# Fitting a nanobody to a bacterial growth inhibitor

How does a binder grip a surface that mixes greasy side chains, charges and exposed backbone? Burying hydrocarbon pays, but polar groups stripped of water need new partners. Our target, a bacterial growth inhibitor, poses this problem across a patch of strands, loops and helices.

Target sequence: MTKYKFGDIVLVIFPQTDGGLKKRPAMAVLDIGDDDIVLAPITTTPRKGKGDYKIKDWQMGGLLNESWLRLAKVTCIEKVDIEYSLGHISSFDKIKIVSIWKRLF

Starting nanobody: QVQLQESGGGLVQPGGSLRLSCAASGSVSSIYAMGWYRQAPGKQRELVAAINIYGVTSYADSVKGRFTISRDNAKNTVYLQMNSLKPEDTAVYYCTALVGINLQLYWGQGTQVTVSS

Here is the predicted structure of the unmutated complex.
Amino acid sequence: MTKYKFGDIVLVIFPQTDGGLKKRPAMAVLDIGDDDIVLAPITTTPRKGKGDYKIKDWQMGGLLNESWLRLAKVTCIEKVDIEYSLGHISSFDKIKIVSIWKRLF
Amino acid sequence: QVQLQESGGGLVQPGGSLRLSCAASGSVSSIYAMGWYRQAPGKQRELVAAINIYGVTSYADSVKGRFTISRDNAKNTVYLQMNSLKPEDTAVYYCTALVGINLQLYWGQGTQVTVSS
Repeated sequence: MTKYKFGDIVLVIFPQTDGGLKKRPAMAVLDIGDDDIVLAPITTTPRKGKGDYKIKDWQMGGLLNESWLRLAKVTCIEKVDIEYSLGHISSFDKIKIVSIWKRLF
Repeated sequence: QVQLQESGGGLVQPGGSLRLSCAASGSVSSIYAMGWYRQAPGKQRELVAAINIYGVTSYADSVKGRFTISRDNAKNTVYLQMNSLKPEDTAVYYCTALVGINLQLYWGQGTQVTVSS
């Protein structure tokens, strides 16, 4: 079983109600080593809400476009729904993300 | 369309090394990550290693420090250097590639790696 680090960027498969599949990038937030993982979703839609962060080094993280991390929208999923590893956040982005995360509490 | 051709599998003794290669052909300009899955008999497939077009790599914990993925962008080829092989590394290894805006995952035919105890 793979253990993901904070800041790993992964591709997640979400089943849709019509039986189709949707793939979305997300950042790993917490993995304690079991079969589940806490992820924050990543979107190409600009967001300016509480807990939203515009990723500066999105290309290094393996994302295709400018992207926003939604730290207030974390969700728990099964690791089997992670299809691929895309990359990892930069050190610059990590400092900013950790700061925002701490302020949410 | 993308086709993936693996090579380099085989039989090796514990502690030995193998190097897998995977060449991509077809619509290769749309590839932005490549990697390797493996599947042992009776087990679920697992992502072993991946590398994106910027050279950022990831590894399963079970292979970290023993396996190294690399990419030759000019040849659209990825390599998996497998060192310190163990019997539990015995599996079919599949080259994979993420392609296009739909993030479609393409699979090779697989190459057998057997580590005899």

Every structure and binding outcome here comes from computation, not experiment. Numbering is sequential along each chain and follows no antibody scheme. Substitutions are made in the binder, each on the best design so far, called the template.

## 1. L105I

How is binding affected by L105I?

Prediction: Negatively, by a wide margin. In CDR3, L105 packs against the target's E83 and Y84. With isoleucine, no reliable bound structure emerges. The two side chains are isomers, so shape probably matters here: isoleucine branches closer to the backbone.

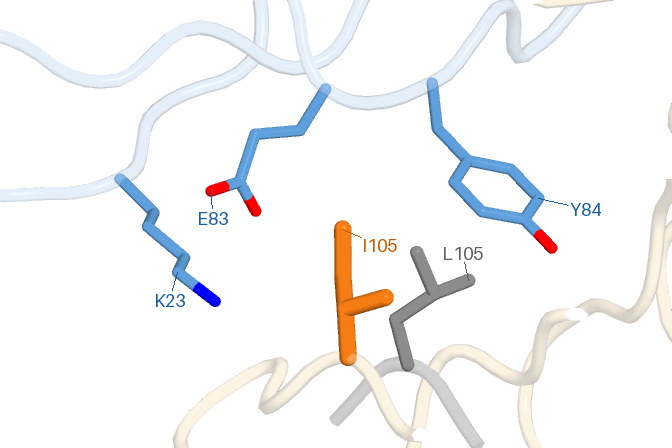
L105I beside the target's K23, E83 and Y84, with the old side chain gray, the new one orange and target residues blue. Here and below, any dashes link polar atoms that lie close in one sampled model; the text follows the consensus of the predictions, so the two can differ.

## 2. L105R

In which direction does L105R push binding?

Prediction: Steeply downward. Arginine could in principle pair with the target's E83, but the model cannot place this binder with confidence. A long, charged side chain seems a poor substitute for leucine's compact packing against the target's Y84.

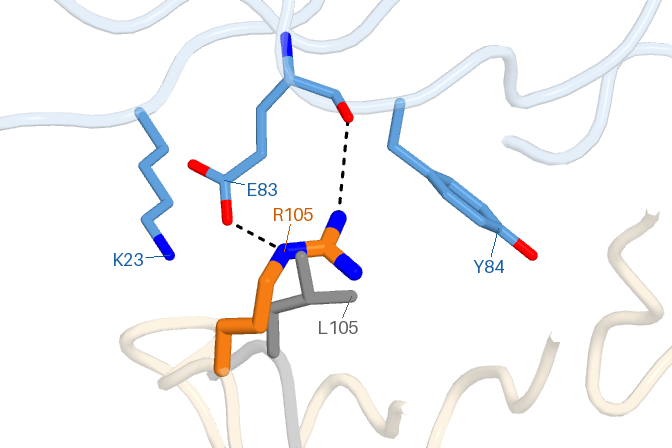
L105R near the target's K23, E83 and Y84.

## 3. L103I

True or false: L103I strengthens binding to the target.

Prediction: False; binding is essentially unchanged. L103, in CDR3, rests on the target's L11 and L64 and makes a backbone hydrogen bond to its K23. Isoleucine retains only the L11 contact, which suggests that the others are dispensable. The template keeps leucine.

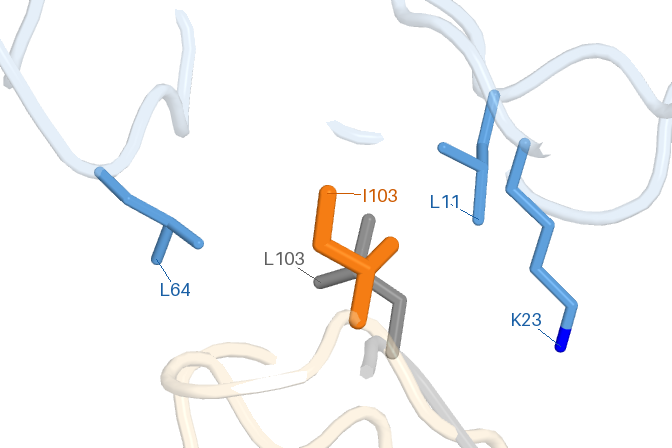
L103I with the target's L11, K23 and L64.

## 4. Q104E

What does Q104E do to recognition of the target?

Prediction: Recognition looks essentially the same. This CDR3 residue only grazes the target's K23, whether as glutamine or glutamate, and a charge so loosely engaged probably earns little. Elsewhere, the binder's Y54 loses its hydrogen bond to the target's Q59. The substitution is not kept.

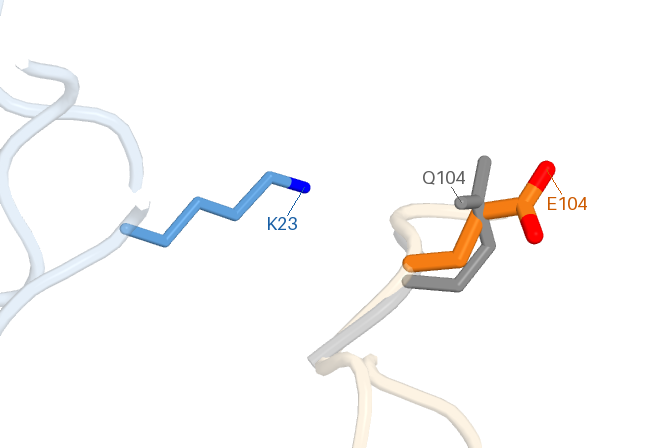
Q104E beside the target's K23.

## 5. S58Y

How does the S58Y design compare with the template in affinity?

Prediction: It outperforms the template. In CDR2, serine hydrogen-bonds to the target's S85. Tyrosine reaches farther, packing against the target's T2, Y4 and S85 and hydrogen-bonding to T2. The gain plausibly comes from covering more surface while still offering a hydroxyl. Meanwhile, the binder's Y54 gives up its hydrogen bond to the target's Q59 and settles against G62. S58Y joins the template.

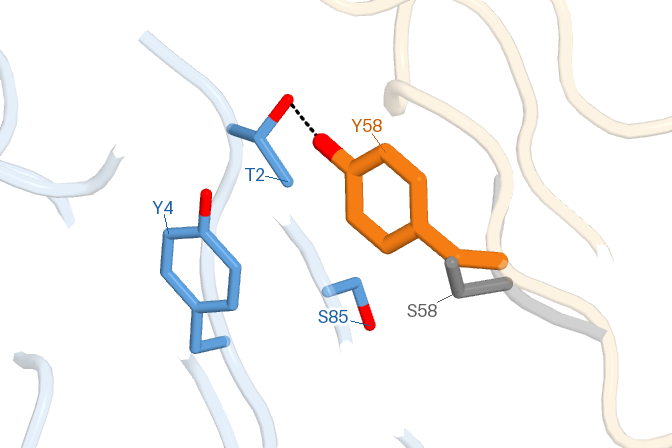
S58Y with the target's T2, Y4 and S85.

## 6. T96Y

Is T96Y bad news for binding?

Prediction: Yes, very bad news. T96, in CDR3, packs against the target's Y84 and hydrogen-bonds to it through both backbone and side chain. The tyrosine design has no dependable docking arrangement. Its hydroxyl sits much farther out than threonine's, and its ring probably crowds Y84.

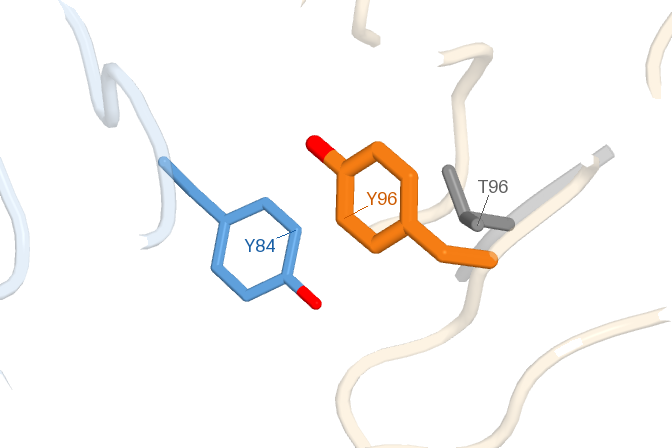
T96Y beside the target's Y84.

## 7. N52G

How does binding respond to N52G?

Prediction: Negatively. N52, in CDR2, hydrogen-bonds to the backbone of the target's L86, whereas glycine makes no lasting contact. The binder's Y54 also slips off the target's G62, and Y58 off Y4. The amide may therefore both satisfy exposed backbone and steady the loop.

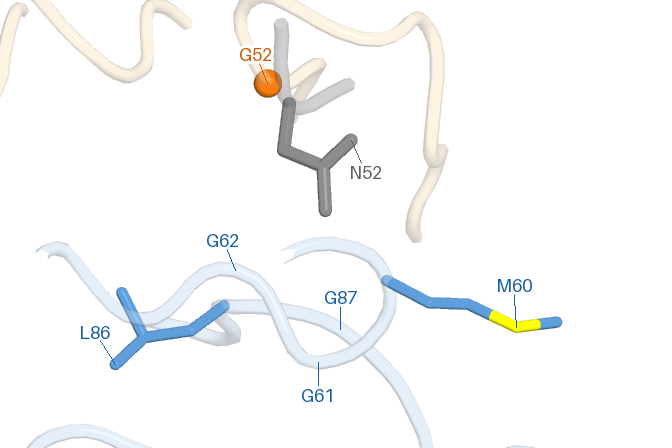
N52G near the target's M60, G61, G62, L86 and G87.

## 8. Y54K

Which way does Y54K move binding?

Prediction: Sharply downward. The template's Y54, in CDR2, lies against the target's Q59 and G62. Lysine leaves the complex without a trustworthy model. A flexible, charged chain presumably cannot replace a broad ring on this uncharged patch.

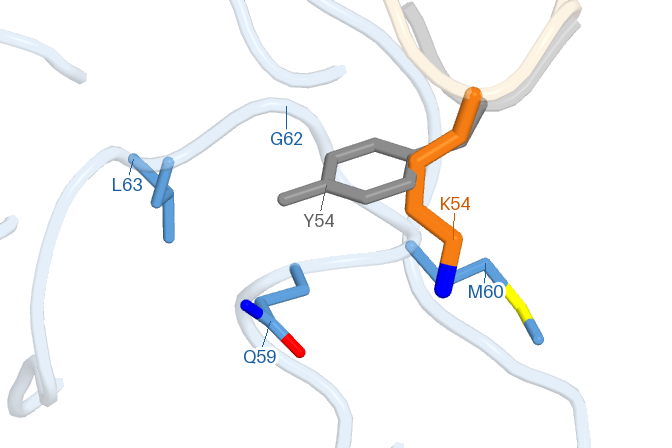
Y54K near the target's Q59, M60, G62 and L63.

## 9. L105M

True or false: L105M tightens binding.

Prediction: False; binding gets weaker. Methionine packs against the target's E83 and Y84 just as leucine does, although the binder's Y54 loses touch with the target's G62. The local contacts do not explain the decline. Methionine does less harm than isoleucine or arginine did, but leucine's particular shape appears to fit best.

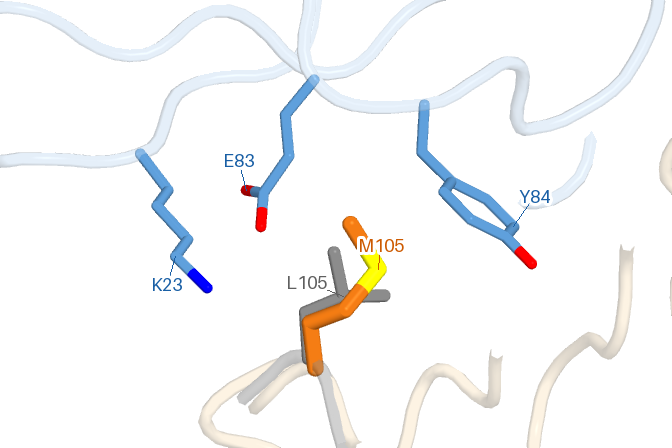
L105M with the target's K23, E83 and Y84.

## 10. Y54I

What effect does Y54I have on recognition?

Prediction: Recognition suffers badly. Tyrosine's packing on the target's Q59 and G62 gives way to an uncertain binding arrangement. Isoleucine is uncharged, so charge alone is unlikely to explain the earlier lysine result. Both lack a flat aromatic face.

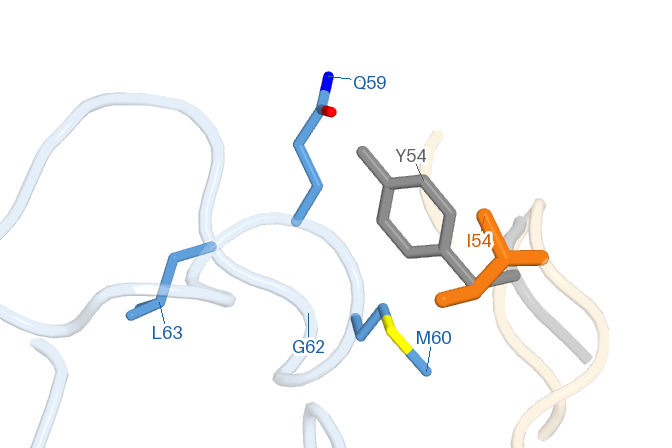
Y54I near the target's Q59, M60, G62 and L63.

## 11. Y54L

Where does the Y54L design stand against the template in affinity?

Prediction: It falls far short. Leucine still meets the target's Q59 but misses G62, and the binder's V56 loses its packing on the target's G87. The template's Y54 makes no hydrogen bond to the target at this stage, so ring size and shape are the likelier explanation for all the losses at this position.

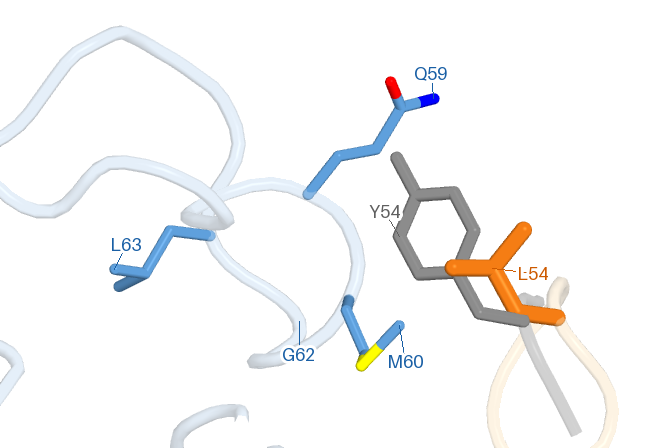
Y54L with the target's Q59, M60, G62 and L63.

## 12. L98K

Does L98K spell bad news for binding?

Prediction: Yes, and the loss is large. In CDR3, L98 nestles against the target's L11 and Y84. With lysine, the model finds no convincing way to dock. Burying a charge against those hydrophobic surfaces would likely be costly.

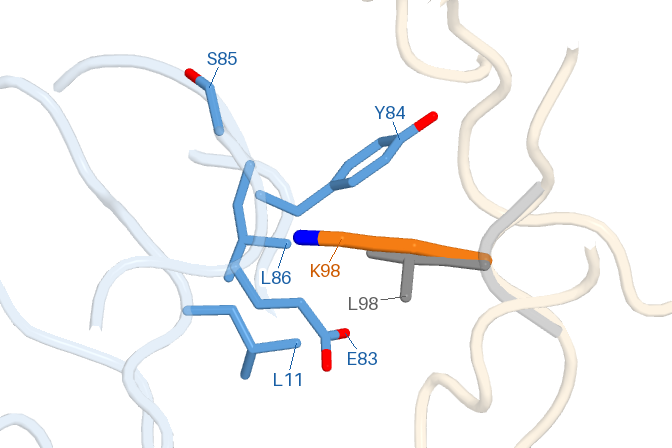
L98K laid onto the earlier design's pose, near the target's L11, E83, Y84, S85 and L86.

## 13. A50Y

How is binding affected by A50Y?

Prediction: Very negatively. A50, in CDR2, sets its methyl group against the target's Y84, while the tyrosine design cannot be positioned reliably. Where a methyl already reaches the target, a ring probably has no room.

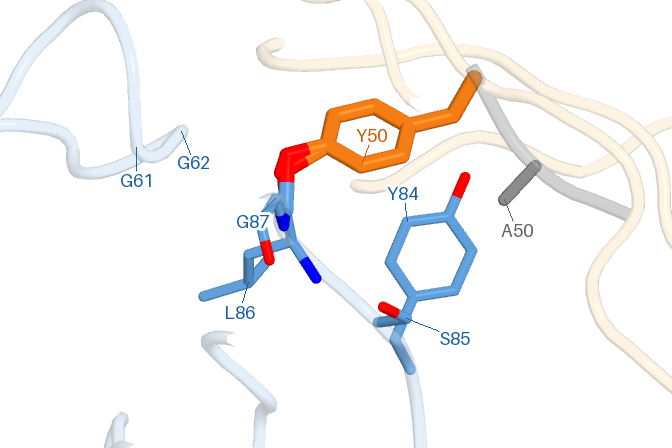
A50Y near the target's G61, G62, Y84, S85, L86 and G87.

## 14. G35L

In which direction does G35L push binding?

Prediction: Far downward. G35, in CDR1, hydrogen-bonds through its backbone to the target's Y84. Leucine yields no credible complex. Having no side chain may be what lets glycine admit Y84 so close.

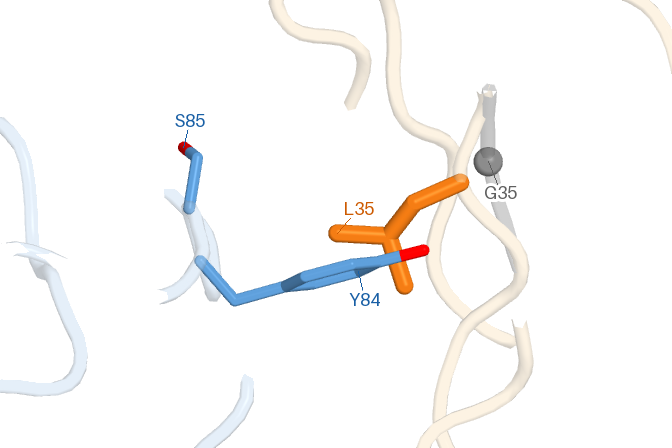
G35L laid onto the earlier design's pose, beside the target's Y84 and S85.

## 15. Y32I

True or false: Y32I strengthens binding.

Prediction: True, binding improves. Y32, in CDR1, packs on the target's L64, whereas isoleucine merely brushes G62, L64 and L86. The added contacts lie elsewhere. The binder's N52 gains a hydrogen bond to the target's M60 backbone, and L103 packs on the target's K23. The binder's Y54 regains its hydrogen bond to the target's Q59 while leaving G62. Perhaps the smaller residue lets neighbouring loops seat better. Y32I joins S58Y in the template.

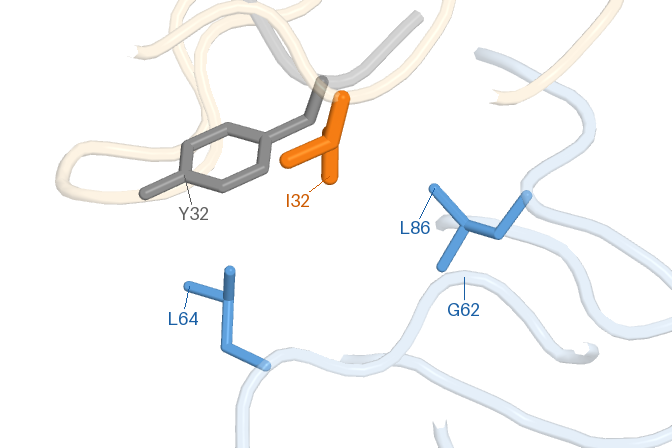
Y32I with the target's G62, L64 and L86.

## 16. G35S

What does G35S do to recognition of the target?

Prediction: Recognition suffers severely. Glycine's backbone hydrogen bond to the target's Y84 is replaced by no well-defined interface. Small, polar serine thus fares much as leucine did, suggesting that there is little room for any side chain.

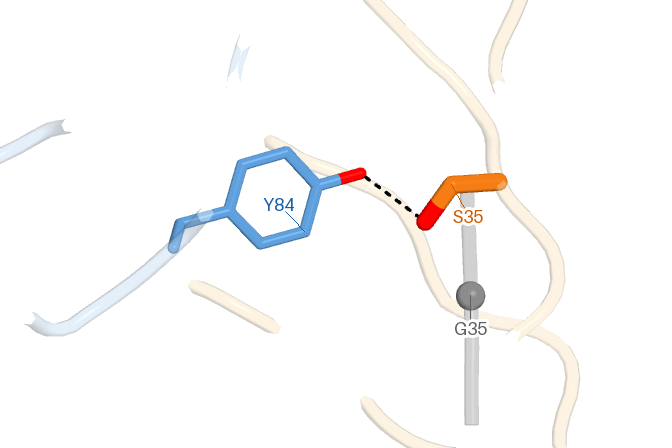
G35S beside the target's Y84.

## 17. N52M

How does the N52M design compare with the template in affinity?

Prediction: It falls far short. N52 now hydrogen-bonds to the target's backbone at M60 and L86, and methionine leaves the binder's placement unresolved. Like glycine, it lacks the amide, and its extra length may also crowd the site.

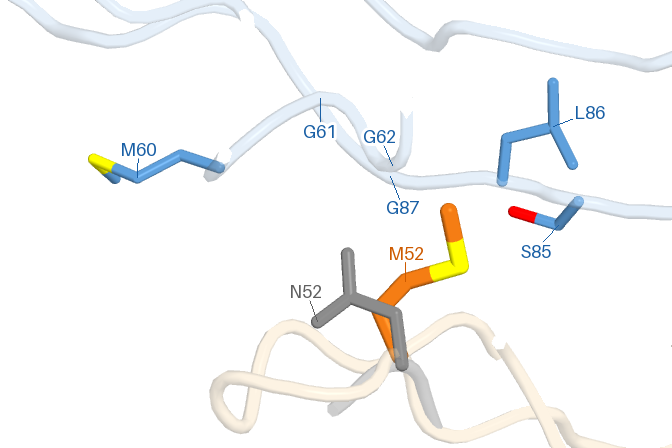
N52M laid onto the earlier design's pose, near the target's M60, G61, G62, S85, L86 and G87.

## What this target wants

The best design is Y32I/S58Y. Its modelled interface is confident, and it is predicted to bind far better than the starting nanobody.

Final sequence: QVQLQESGGGLVQPGGSLRLSCAASGSVSSIIAMGWYRQAPGKQRELVAAINIYGVTYYADSVKGRFTISRDNAKNTVYLQMNSLKPEDTAVYYCTALVGINLQLYWGQGTQVTVSS

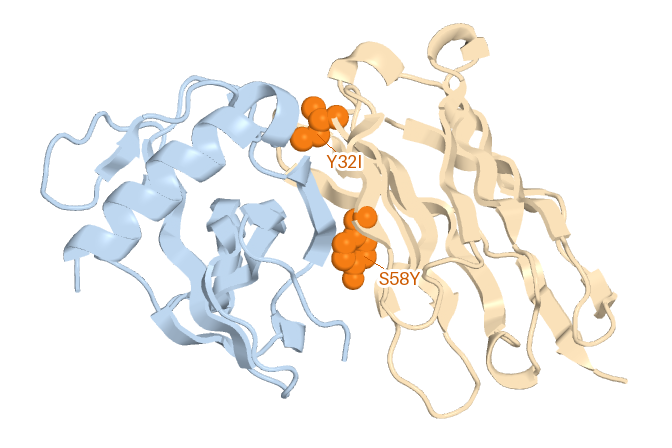
The whole final complex, with the target pale blue, the binder pale orange and the side chains that differ from the start as orange spheres.

The predictions favor a close-fitting cradle for the target's Y84. On the binder, that means glycine at 35, a small alanine at 50, threonine for hydrogen bonding at 96, and hydrophobic leucines at 98 and 105. The binder's A33, Y37 and L47 complete the cradle, though they go untested.

In CDR2, the predictions favor an amide at 52 for the target's exposed backbone, tyrosine at 54 against its Q59 and M60, and tyrosine at 58 to cover its T2, Y4 and S85. Binder position 32 does better with isoleucine than with tyrosine, while 103 and 104 tolerate the conservative substitutions tried. The binder's K64 sits near the target's like-charged K5, a possible repulsion that remains unexplored.

Above all, the predictions advise against added bulk or positive charge around the target's Y84, and against giving up the binder's amide at 52 or its ring at 54.